# Mutations in an antibody Fv against a LysR family transcriptional regulator

The target was a LysR family transcriptional regulator from Microbacterium, possibly a single domain of it.

Target sequence: MPITLSTLQTFVAVVEHGSVIGASRACGYSPAAVSRQMSSLSLSLGVTLFVPQGRSIRPSEKALLLAARARVLLQEAESFDAYARALPGRLDDEGR

Starting heavy chain (HC) and light chain (LC), each numbered sequentially: VH: EVQLVESGGGLVQPGRSLRLSCAASGFTFSSHGMHWVRQAPGKGLEWVSGILGSRGTTGYADSVKGRFTISRDNAKNSLYLQMNSLRAEDTALYYCAKENRSPGSPYGYSLVWGQGTMVTVSS VL: DIQMTQSPSSVSASVGDRVTITCRATQGIFKYLAWYQQKPGKAPKLLIYAADNLESGVPSRFSGSGSGTDFTLTISSLQPEDFATYYCQQGLLLRGTFGGGTKVEIK

Co-folded model of the target and the binder:
């Protein structure tokens, strides 16, 4: 199953907040939706991303590296959007 | 040349609000993570808040969480910090900072700094 | 949170001395650590990125080393203009936490 930019954004949020609930609030998804995205990502990659730490979670070492790389992918996607918006003759009724 | 110009600082009473602005130029603003870092007089650097360029993923230091809100307007190349319920301990020089990545080290970042805007919270 | 513990908090040294500043992370951050110099009244200035890469224009007497959790900034021969406070920062996460700083004073 392909990894989506949305899933990567949620993943980065979970790593940064150290909790599903914190990421849920930041992203506007329910905690259940965030947990499902993280379980699906972990399964797809074959990597344990989070381990329990008291009442919270801690990213694994692999999750830290993957999150750092995910941030680069997310920033490149933003760069692509900026490039597209700057192209001459954006699609409208008058041009192409 | 990267330029970051902060404004909006001043003297305010505890419990009041301020909004800081940072005007950015010399780079593609929307493609870079942005940060606020503060330094109380005579003290060290304290990371306050950060925002990614894509979906606005944000982070806050525990000391400001729930009171401060970082935001950006990519059309205006501007970064903001809304500071509510200000306390004396929020007194500091507030720096706007831009993430910088080197080609040889693309997954981590360093910071490029503005000159700061002073916030003083005092009765 | 990844906390950064920096030591010593201050050092008093003579021109020509070798100065060593250490920084320790509470969790492995690979090589994603930056070192900054800050002089009074000025914004911080980048010295070292990715643990051991010298920023353009920074004198070669500055060097960095380390990976994982333990990092070192070294000034091989202290000069009068190196009087400043030095900070480490982990640049891996959005929460870019700083060490507490090391003030270097010239005797």
């Amino acid at each position: 199953m392909p990894i989506t930019l949305s899933t990567l954004q949620t993943f980065v949020a979970v790593v940064e907040h150290g909790s599903v609930i914190g990421a849920s609030r930041a992203c506007g998804y329910s905690p259940a939706a965030v947990s499902r995205q993280m379980s699906s990502l972990s399964l797809s990659l074959g990597v344990t991303l989070f381990v329990p730490q008291g009442r919270s979670i801690r990213p694994s070492e692999k999750a830290l590296l993957l999150a750092a790389r995910a941030r680069v992918l997310l920033q490149e996607a933003e760069s692509f959007d900026a490039y597209a918006r700057a192209l001459p003759g954006r699609l409208d009724d008058e041009g192409r | 040349e990267v330029q970051l110009v902060e404004s909006g600082g001043g003297l305010v009473q505890p419990g009041r609000s301020l909004r800081l602005s940072c005007a950015a130029s010399g780079f593609t603003f929307s493609s870079h993570g942005m940060h606020w870092v503060r330094q109380a007089p005579g003290k060290g650097l304290e990371w306050v808040s950060g925002i990614l360029g894509s979906r606005g993923t944000t982070g806050y230091a525990d000391s400001v969480k729930g009171r401060f809100t970082i935001s950006r307007d990519n059309a205006k190349n501007s970064l903001y910090l809304q500071m509510n319920s200000l306390r004396a301990e929020d007194t500091a020089l507030y720096y706007c900072a831009k993430e910088n990545r080197s080609p040889g080290s693309p997954y981590g970042y360093s910071l490029v700094w503005g000159q700061g805007t002073m916030v003083t919270v005092s009765s | 949170d990844i906390q950064m513990t920096q030591s010593p908090s201050s050092v008093s040294a003579s021109v020509g001395d070798r100065v060593t500043i250490t920084c320790r992370a509470t969790q492995g951050i690979f090589k994603y650590l930056a070192w900054y110099q800050q002089k009074p009244g000025k914004a911080p200035k980048l010295l070292i990125y990715a643990a051991d890469n010298l920023e353009s224009g920074v004198p070669s007497r500055f060097s960095g080393s380390g990976s994982g959790t333990d990092f070192t900034l070294t000034i091989s021969s202290l000069q009068p203009e190196d009087f400043a406070t030095y900070y480490c920062q982990q640049g891996l996460l959005l929460r870019g936490t700083f060490g507490g700083g090391t003030k270097v004073e010239i005797k």

Nothing was measured at the bench, and all structures and effects on binding were predicted by computation.

1. The variant with S to A at HC position 31 showed improved predicted binding. In CDR-H1, serine had only grazed target Q75, E78 and S79, whereas alanine packed against E78 and S79. A small methyl group may have suited this helix surface better than a hydroxyl without a firm partner. Although LC Q27 and R95 lost contacts, the variant became the parent sequence.

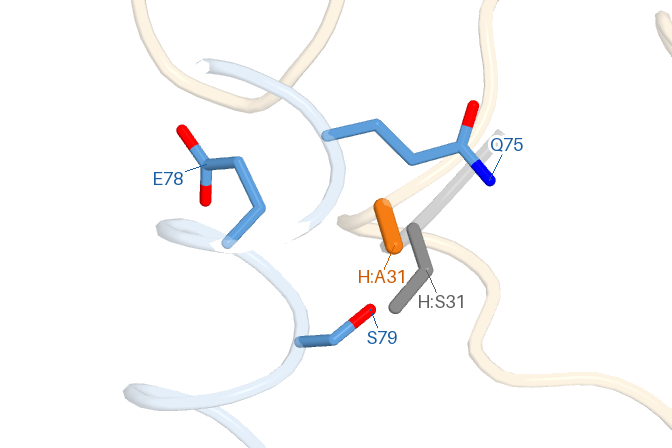
HC S to A at position 31 beside target Q75, E78 and S79, with the old side chain gray, the new one orange and target residues blue. Dashes in these pictures mark polar contacts in a single prediction; the text goes by what most predictions agree on, which may be fewer bonds.

2. With G to K at LC position 28, L to G at LC 92 and R to D at LC 95, predicted affinity came out far behind the parent sequence. LC L92 had packed against target L64, while LC G28 and R95 had brushed target L64 and E16, respectively. The variant could not be placed reliably on the target. Losing a hydrophobic side chain or bringing an acid near E16 might have hurt, but neither was tested alone. The mutations were discarded.

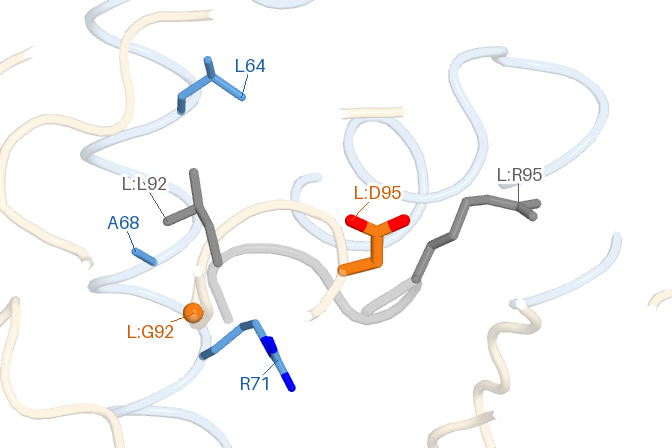
LC L to G at position 92 and R to D at 95, with target L64, A68 and R71.

3. Modelled engagement of the target waned after S to P at HC position 54, T to I at HC 58 and F to L at LC 30. Proline replaced the serine's hydrogen bond to target E78 with packing, and position 58 remained marginal to target H17. The leucine kept target E61 and L65 but missed L64. HC T57 and Y107 also lost packing. No single cause could be assigned, and the parent sequence was retained.

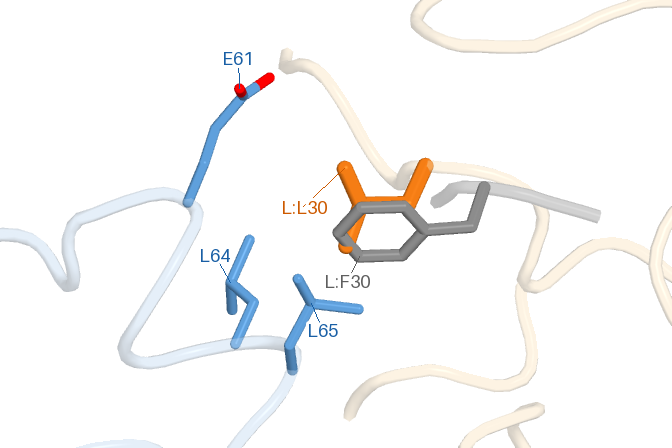
LC F to L at position 30, with target E61, L64 and L65.

4. Given G to I at HC position 56 and L to M at LC 93, the complex was expected to be more stable. The CDR-H2 glycine had made no lasting contact, but isoleucine packed against target Q9, A26 and C27. In CDR-L3, methionine kept the leucine's packing on target E16 and also reached L64. HC S54 switched its hydrogen bond from target E78 to Q9. Either mutation could have helped by burying more nonpolar surface, and both entered the parent sequence.

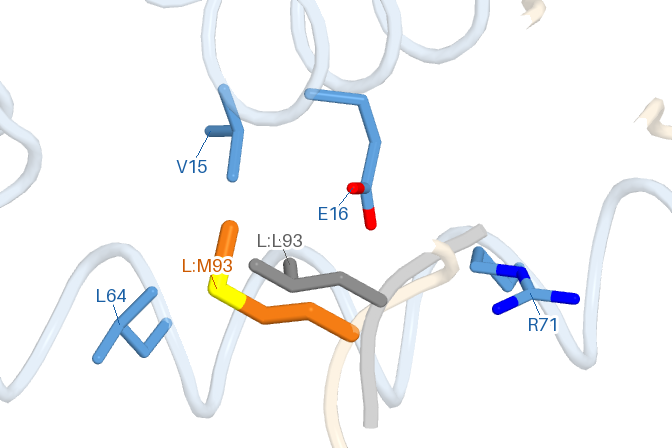
LC L to M at position 93, with target V15, E16, L64 and R71.

5. The variant with F to G at LC position 30 was predicted to be affinity-preserving. The CDR-L1 ring had rested on target E61 and L65, and glycine made no stable contact. That a whole aromatic side chain could go at so little cost suggested that its packing contributed little. The parent sequence kept phenylalanine.

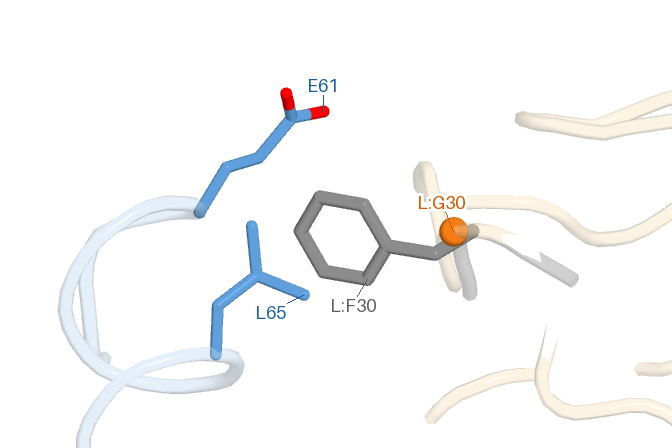
LC F to G at position 30, with target E61 and L65.

6. The variant with G to A at HC position 33 showed better binding in the model. Glycine had no consistent partner, and alanine only skimmed target R71. Nearby, HC S30 gained a hydrogen bond and packing with target E78, and the HC R101 backbone bonded to target Q75, although some other contacts lapsed. Since alanine restricts the backbone more than glycine, the benefit may have come from steadying CDR-H1. This mutation was carried forward.

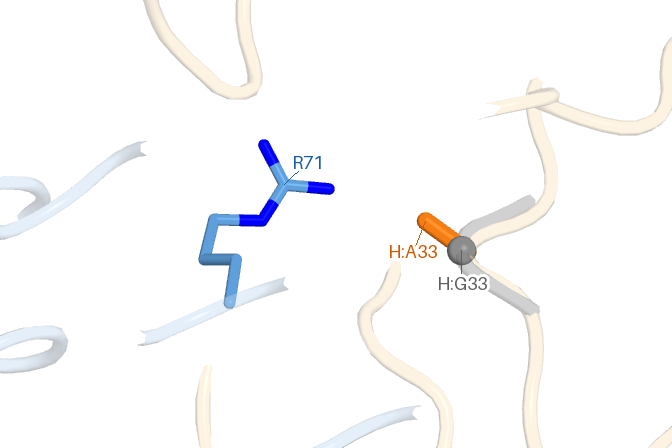
HC G to A at position 33, with target R71.

7. With T to I at HC position 57, Y to W at HC 109 and G to T at LC 91, computed affinity came out ahead of the parent sequence. Threonine at HC 57 had packed on target E16, whereas isoleucine covered Q9, V12, A13 and E16, a helix face offering nonpolar carbon. The tryptophan made only glancing contact with target R71, and LC 91 stayed out of contact. Elsewhere, HC R101 gained a hydrogen bond to target Q75 and LC Y32 packed on target L65, while CDR-H1 lost contacts with E78. The isoleucine offered the most direct explanation, though it was not isolated. All three joined the parent sequence.

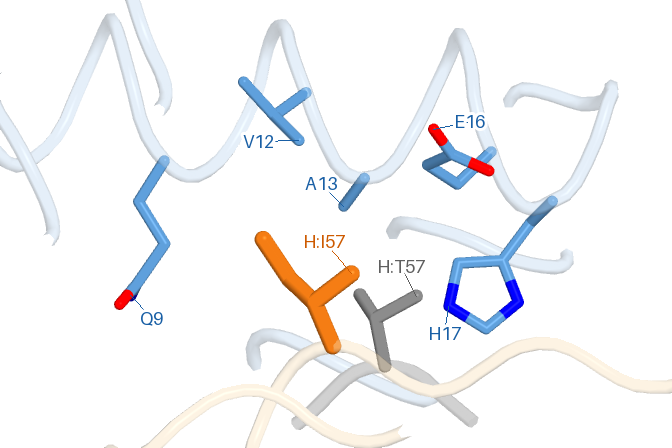
HC T to I at position 57, with target Q9, V12, A13, E16 and H17.

8. Predicted engagement persisted essentially unchanged after H to Y at HC position 32 and G to S at LC 96. Both rings at HC 32 merely brushed target Q75, and neither residue at LC 96 held a contact. The LC R95 backbone regained a hydrogen bond to target E16 without evident benefit. Neither mutation was kept.

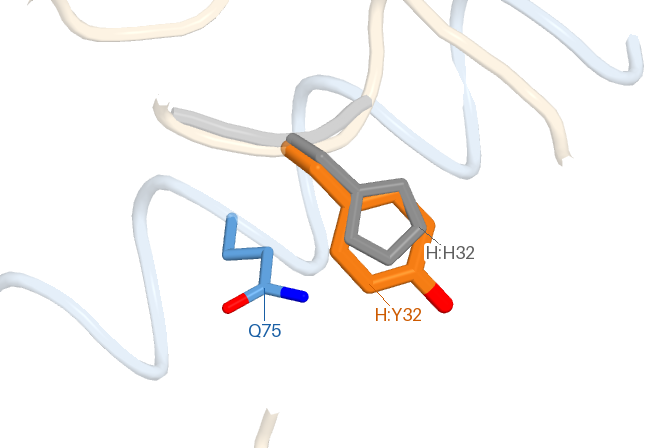
HC H to Y at position 32, with target Q75.

9. Given Y to E at LC position 32, the modelled complex was much less stable. The CDR-L1 tyrosine had packed against target L65 and A68, and glutamate made no lasting contact. LC L92 also lost target L65, and HC R101 lost its hydrogen bond to target Q75. A charged carboxylate was probably a poor substitute for a broad ring over this hydrophobic patch. Tyrosine stayed.

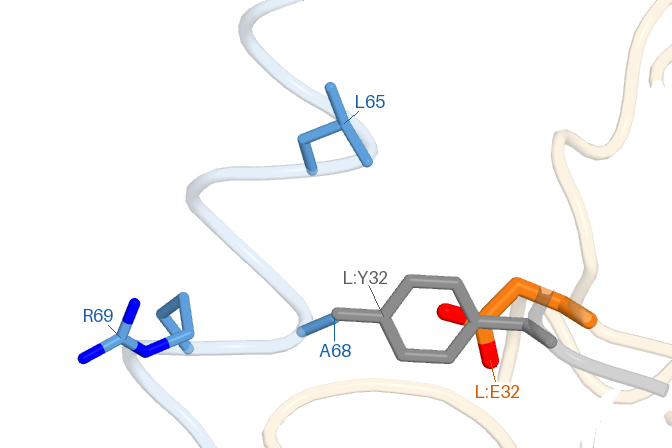
LC Y to E at position 32, with target L65, A68 and R69.

10. The variant with R to G at HC position 55 was classed as affinity-preserving in the prediction. Neither residue engaged the target steadily, and the small packing shifts elsewhere had no clear net effect. This CDR-H2 side chain appeared dispensable, despite lying next to HC I56. The parent sequence was unchanged.

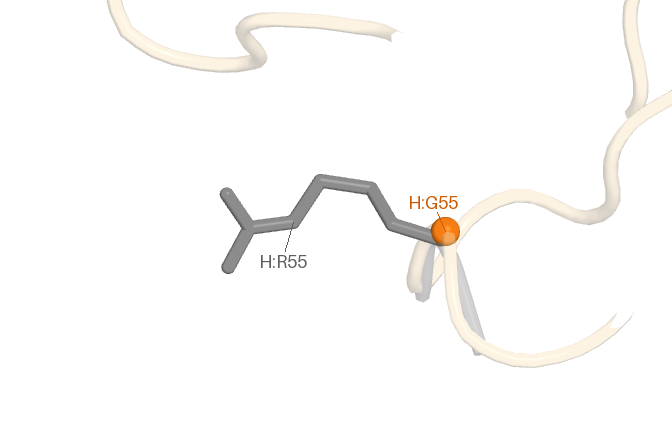
HC R to G at position 55, with no target residue close enough to be drawn.

11. The variant with S to R at HC position 30 showed about the same predicted binding. Serine had lightly touched target E78 and A82. Arginine formed salt bridges with target E78 and D81 and packed on A82 and R85, but also brought its charge near that of R85. Repulsion and the cost of stripping water from charged groups may have cancelled the attraction. The mutation was not adopted.

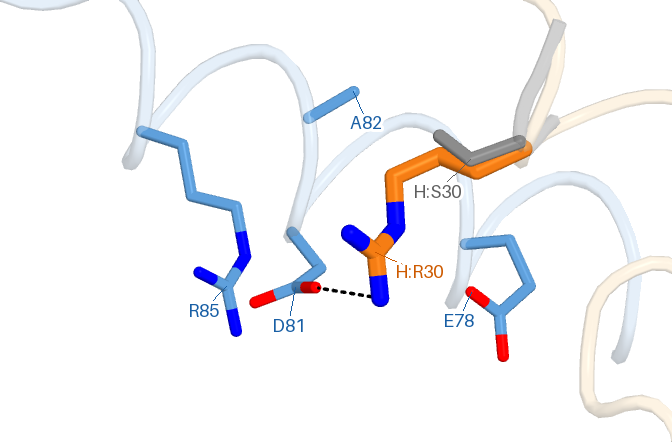
HC S to R at position 30, with target E78, D81, A82 and R85.

12. With R to W at LC position 95, predicted affinity fell far behind the parent sequence. The CDR-L3 arginine had only grazed target E16, whereas tryptophan packed on it and formed a hydrogen bond. HC I57, however, lost its packing on E16. These contacts did not explain so large a drop, though the bulky ring or the loss of positive charge near E16 might have contributed. Arginine was retained.

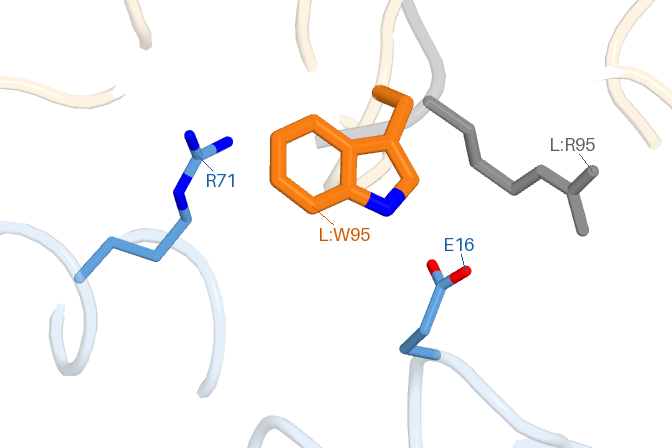
LC R to W at position 95, with target E16 and R71.

13. Computed engagement waned sharply after P to H at HC position 106 and L to Y at both LC 92 and LC 94. The CDR-H3 proline had packed on target R69, and LC L92 on target L64 and L65. LC L94 had held target E16 through packing and a backbone hydrogen bond. No trustworthy arrangement emerged for the variant. Larger rings may have crowded the interface, but their effects could not be separated, and all were discarded.

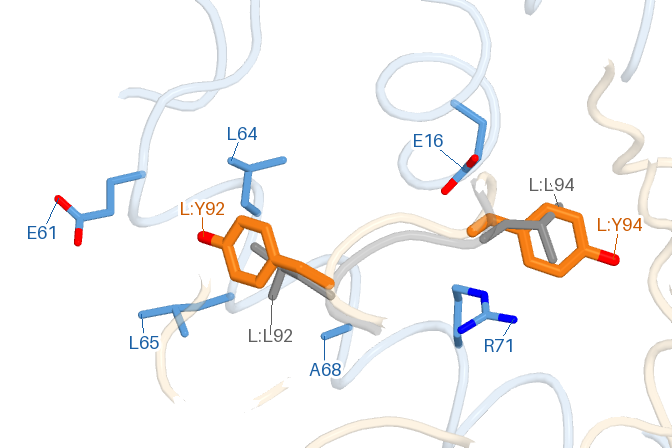
LC L to Y at positions 92 and 94, with target E16, E61, L64, L65, A68 and R71.

14. Given H to Y at HC position 32 and F to Y at LC 30, the complex was expected to be about as stable as before. This time the HC tyrosine packed on target Q75, which histidine had only brushed. Either ring at LC 30 lay loosely against target L65. As in variants 5 and 8, these positions appeared tolerant. The parent sequence stood.

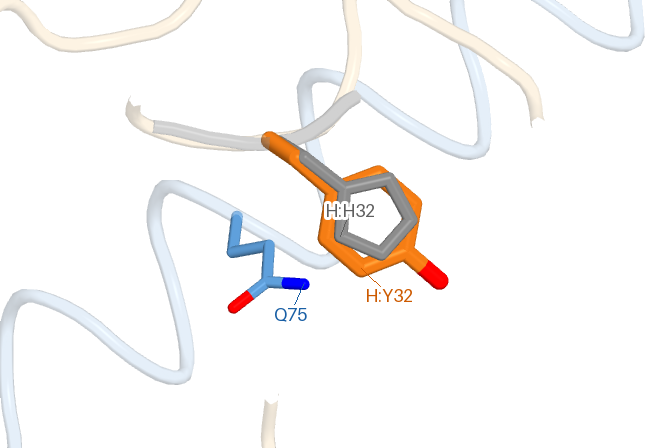
HC H to Y at position 32, shown against target Q75.

15. The variant with L to Q at HC position 52 and P to Q at HC 106 was predicted to preserve affinity. In CDR-H2, glutamine formed a hydrogen bond to target R71, which leucine had scarcely reached. At HC 106, packing on target R69 dwindled to a light touch. The changes may have offset each other, or both may have mattered little. Neither was carried forward.

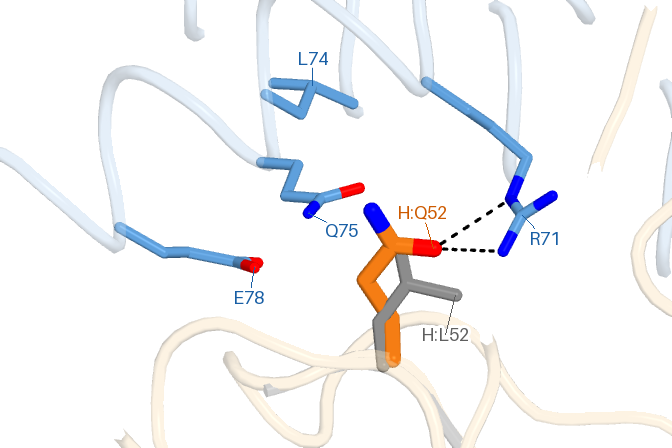
HC L to Q at position 52, with target R71, L74, Q75 and E78.

16. The variant with P to E at HC position 106, L to R at LC 94 and R to H at LC 95 showed greatly reduced predicted binding. The glutamate traded packing for a salt bridge with target R69. LC R94 formed a salt bridge with target E16, but lost the backbone hydrogen bond and approached the like-charged target R71. LC H95 packed on E16 and bonded to its backbone. Meanwhile, HC I56 lost target Q9 and A26, and HC I57 lost target V12. The new charge pairs apparently could not compensate for these disturbances, and the set was dropped.

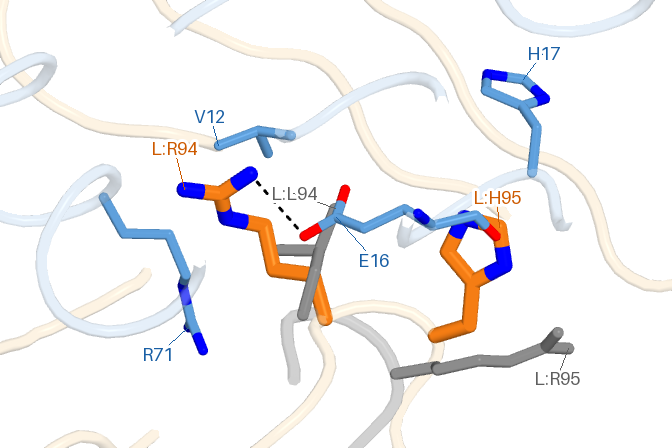
LC L to R at position 94 and R to H at 95, with target V12, E16, H17 and R71.

17. With R to A at HC position 101, modelled affinity came out behind the parent sequence. The CDR-H3 arginine had formed a hydrogen bond to target Q75 despite lying near the positive target R71. Alanine made no stable contact, and a new bond from the HC A33 backbone to Q75 did not rescue it. The long polar side chain seemed worth its repulsion, and it stayed.

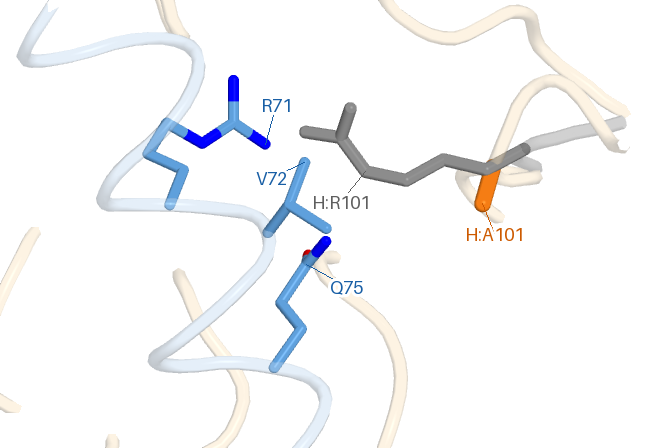
HC R to A at position 101, with target R71, V72 and Q75.

The best design was variant 7, with a confidently modelled interface and far better predicted binding than the start. It carried HC A31, A33, I56, I57 and W109, together with LC T91 and M93.

Final sequence: VH: EVQLVESGGGLVQPGRSLRLSCAASGFTFSAHAMHWVRQAPGKGLEWVSGILGSRIITGYADSVKGRFTISRDNAKNSLYLQMNSLRAEDTALYYCAKENRSPGSPYGWSLVWGQGTMVTVSS VL: DIQMTQSPSSVSASVGDRVTITCRATQGIFKYLAWYQQKPGKAPKLLIYAADNLESGVPSRFSGSGSGTDFTLTISSLQPEDFATYYCQQTLMLRGTFGGGTKVEIK

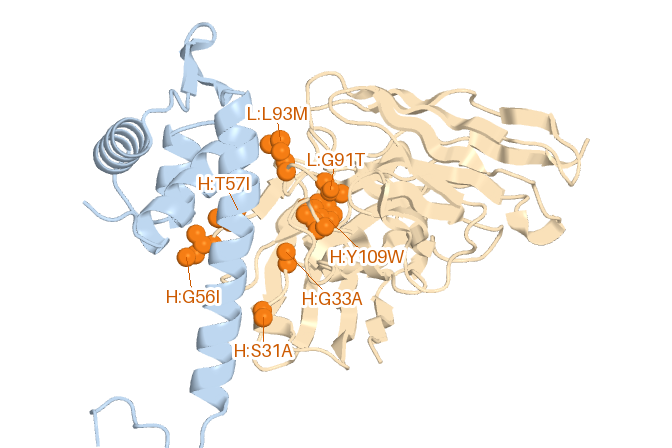
The whole final complex, with the target pale blue, the binder pale orange and side chains that differ from the start as orange spheres.

Overall, the predictions favored hydrophobic coverage of the target's helices. Branched aliphatic residues at HC 56 and 57 covered target Q9, V12, A13, A26 and C27, while LC Y32, L92 and M93 covered target V15, L64, L65 and A68. The evidence for a ring at LC 32 came from a single mutation, whereas the other positions were changed only in combinations. Alanine was preferred to the original residues at HC 31 and 33.

The favored polar contacts were HC R101 with target Q75, the LC L94 backbone with target E16, and the salt bridge from HC E99 to target R71, although E99 was never mutated. HC 30, 32 and 55 and LC 30 tolerated substitution without predicted gain.

The predictions argued against an acid at LC 32, alanine at HC 101 and tryptophan at LC 95. They also urged caution at LC 92, 94 and 95 generally, since every variant altering them fared much worse. Added salt bridges did not improve predicted binding in either variant that introduced them.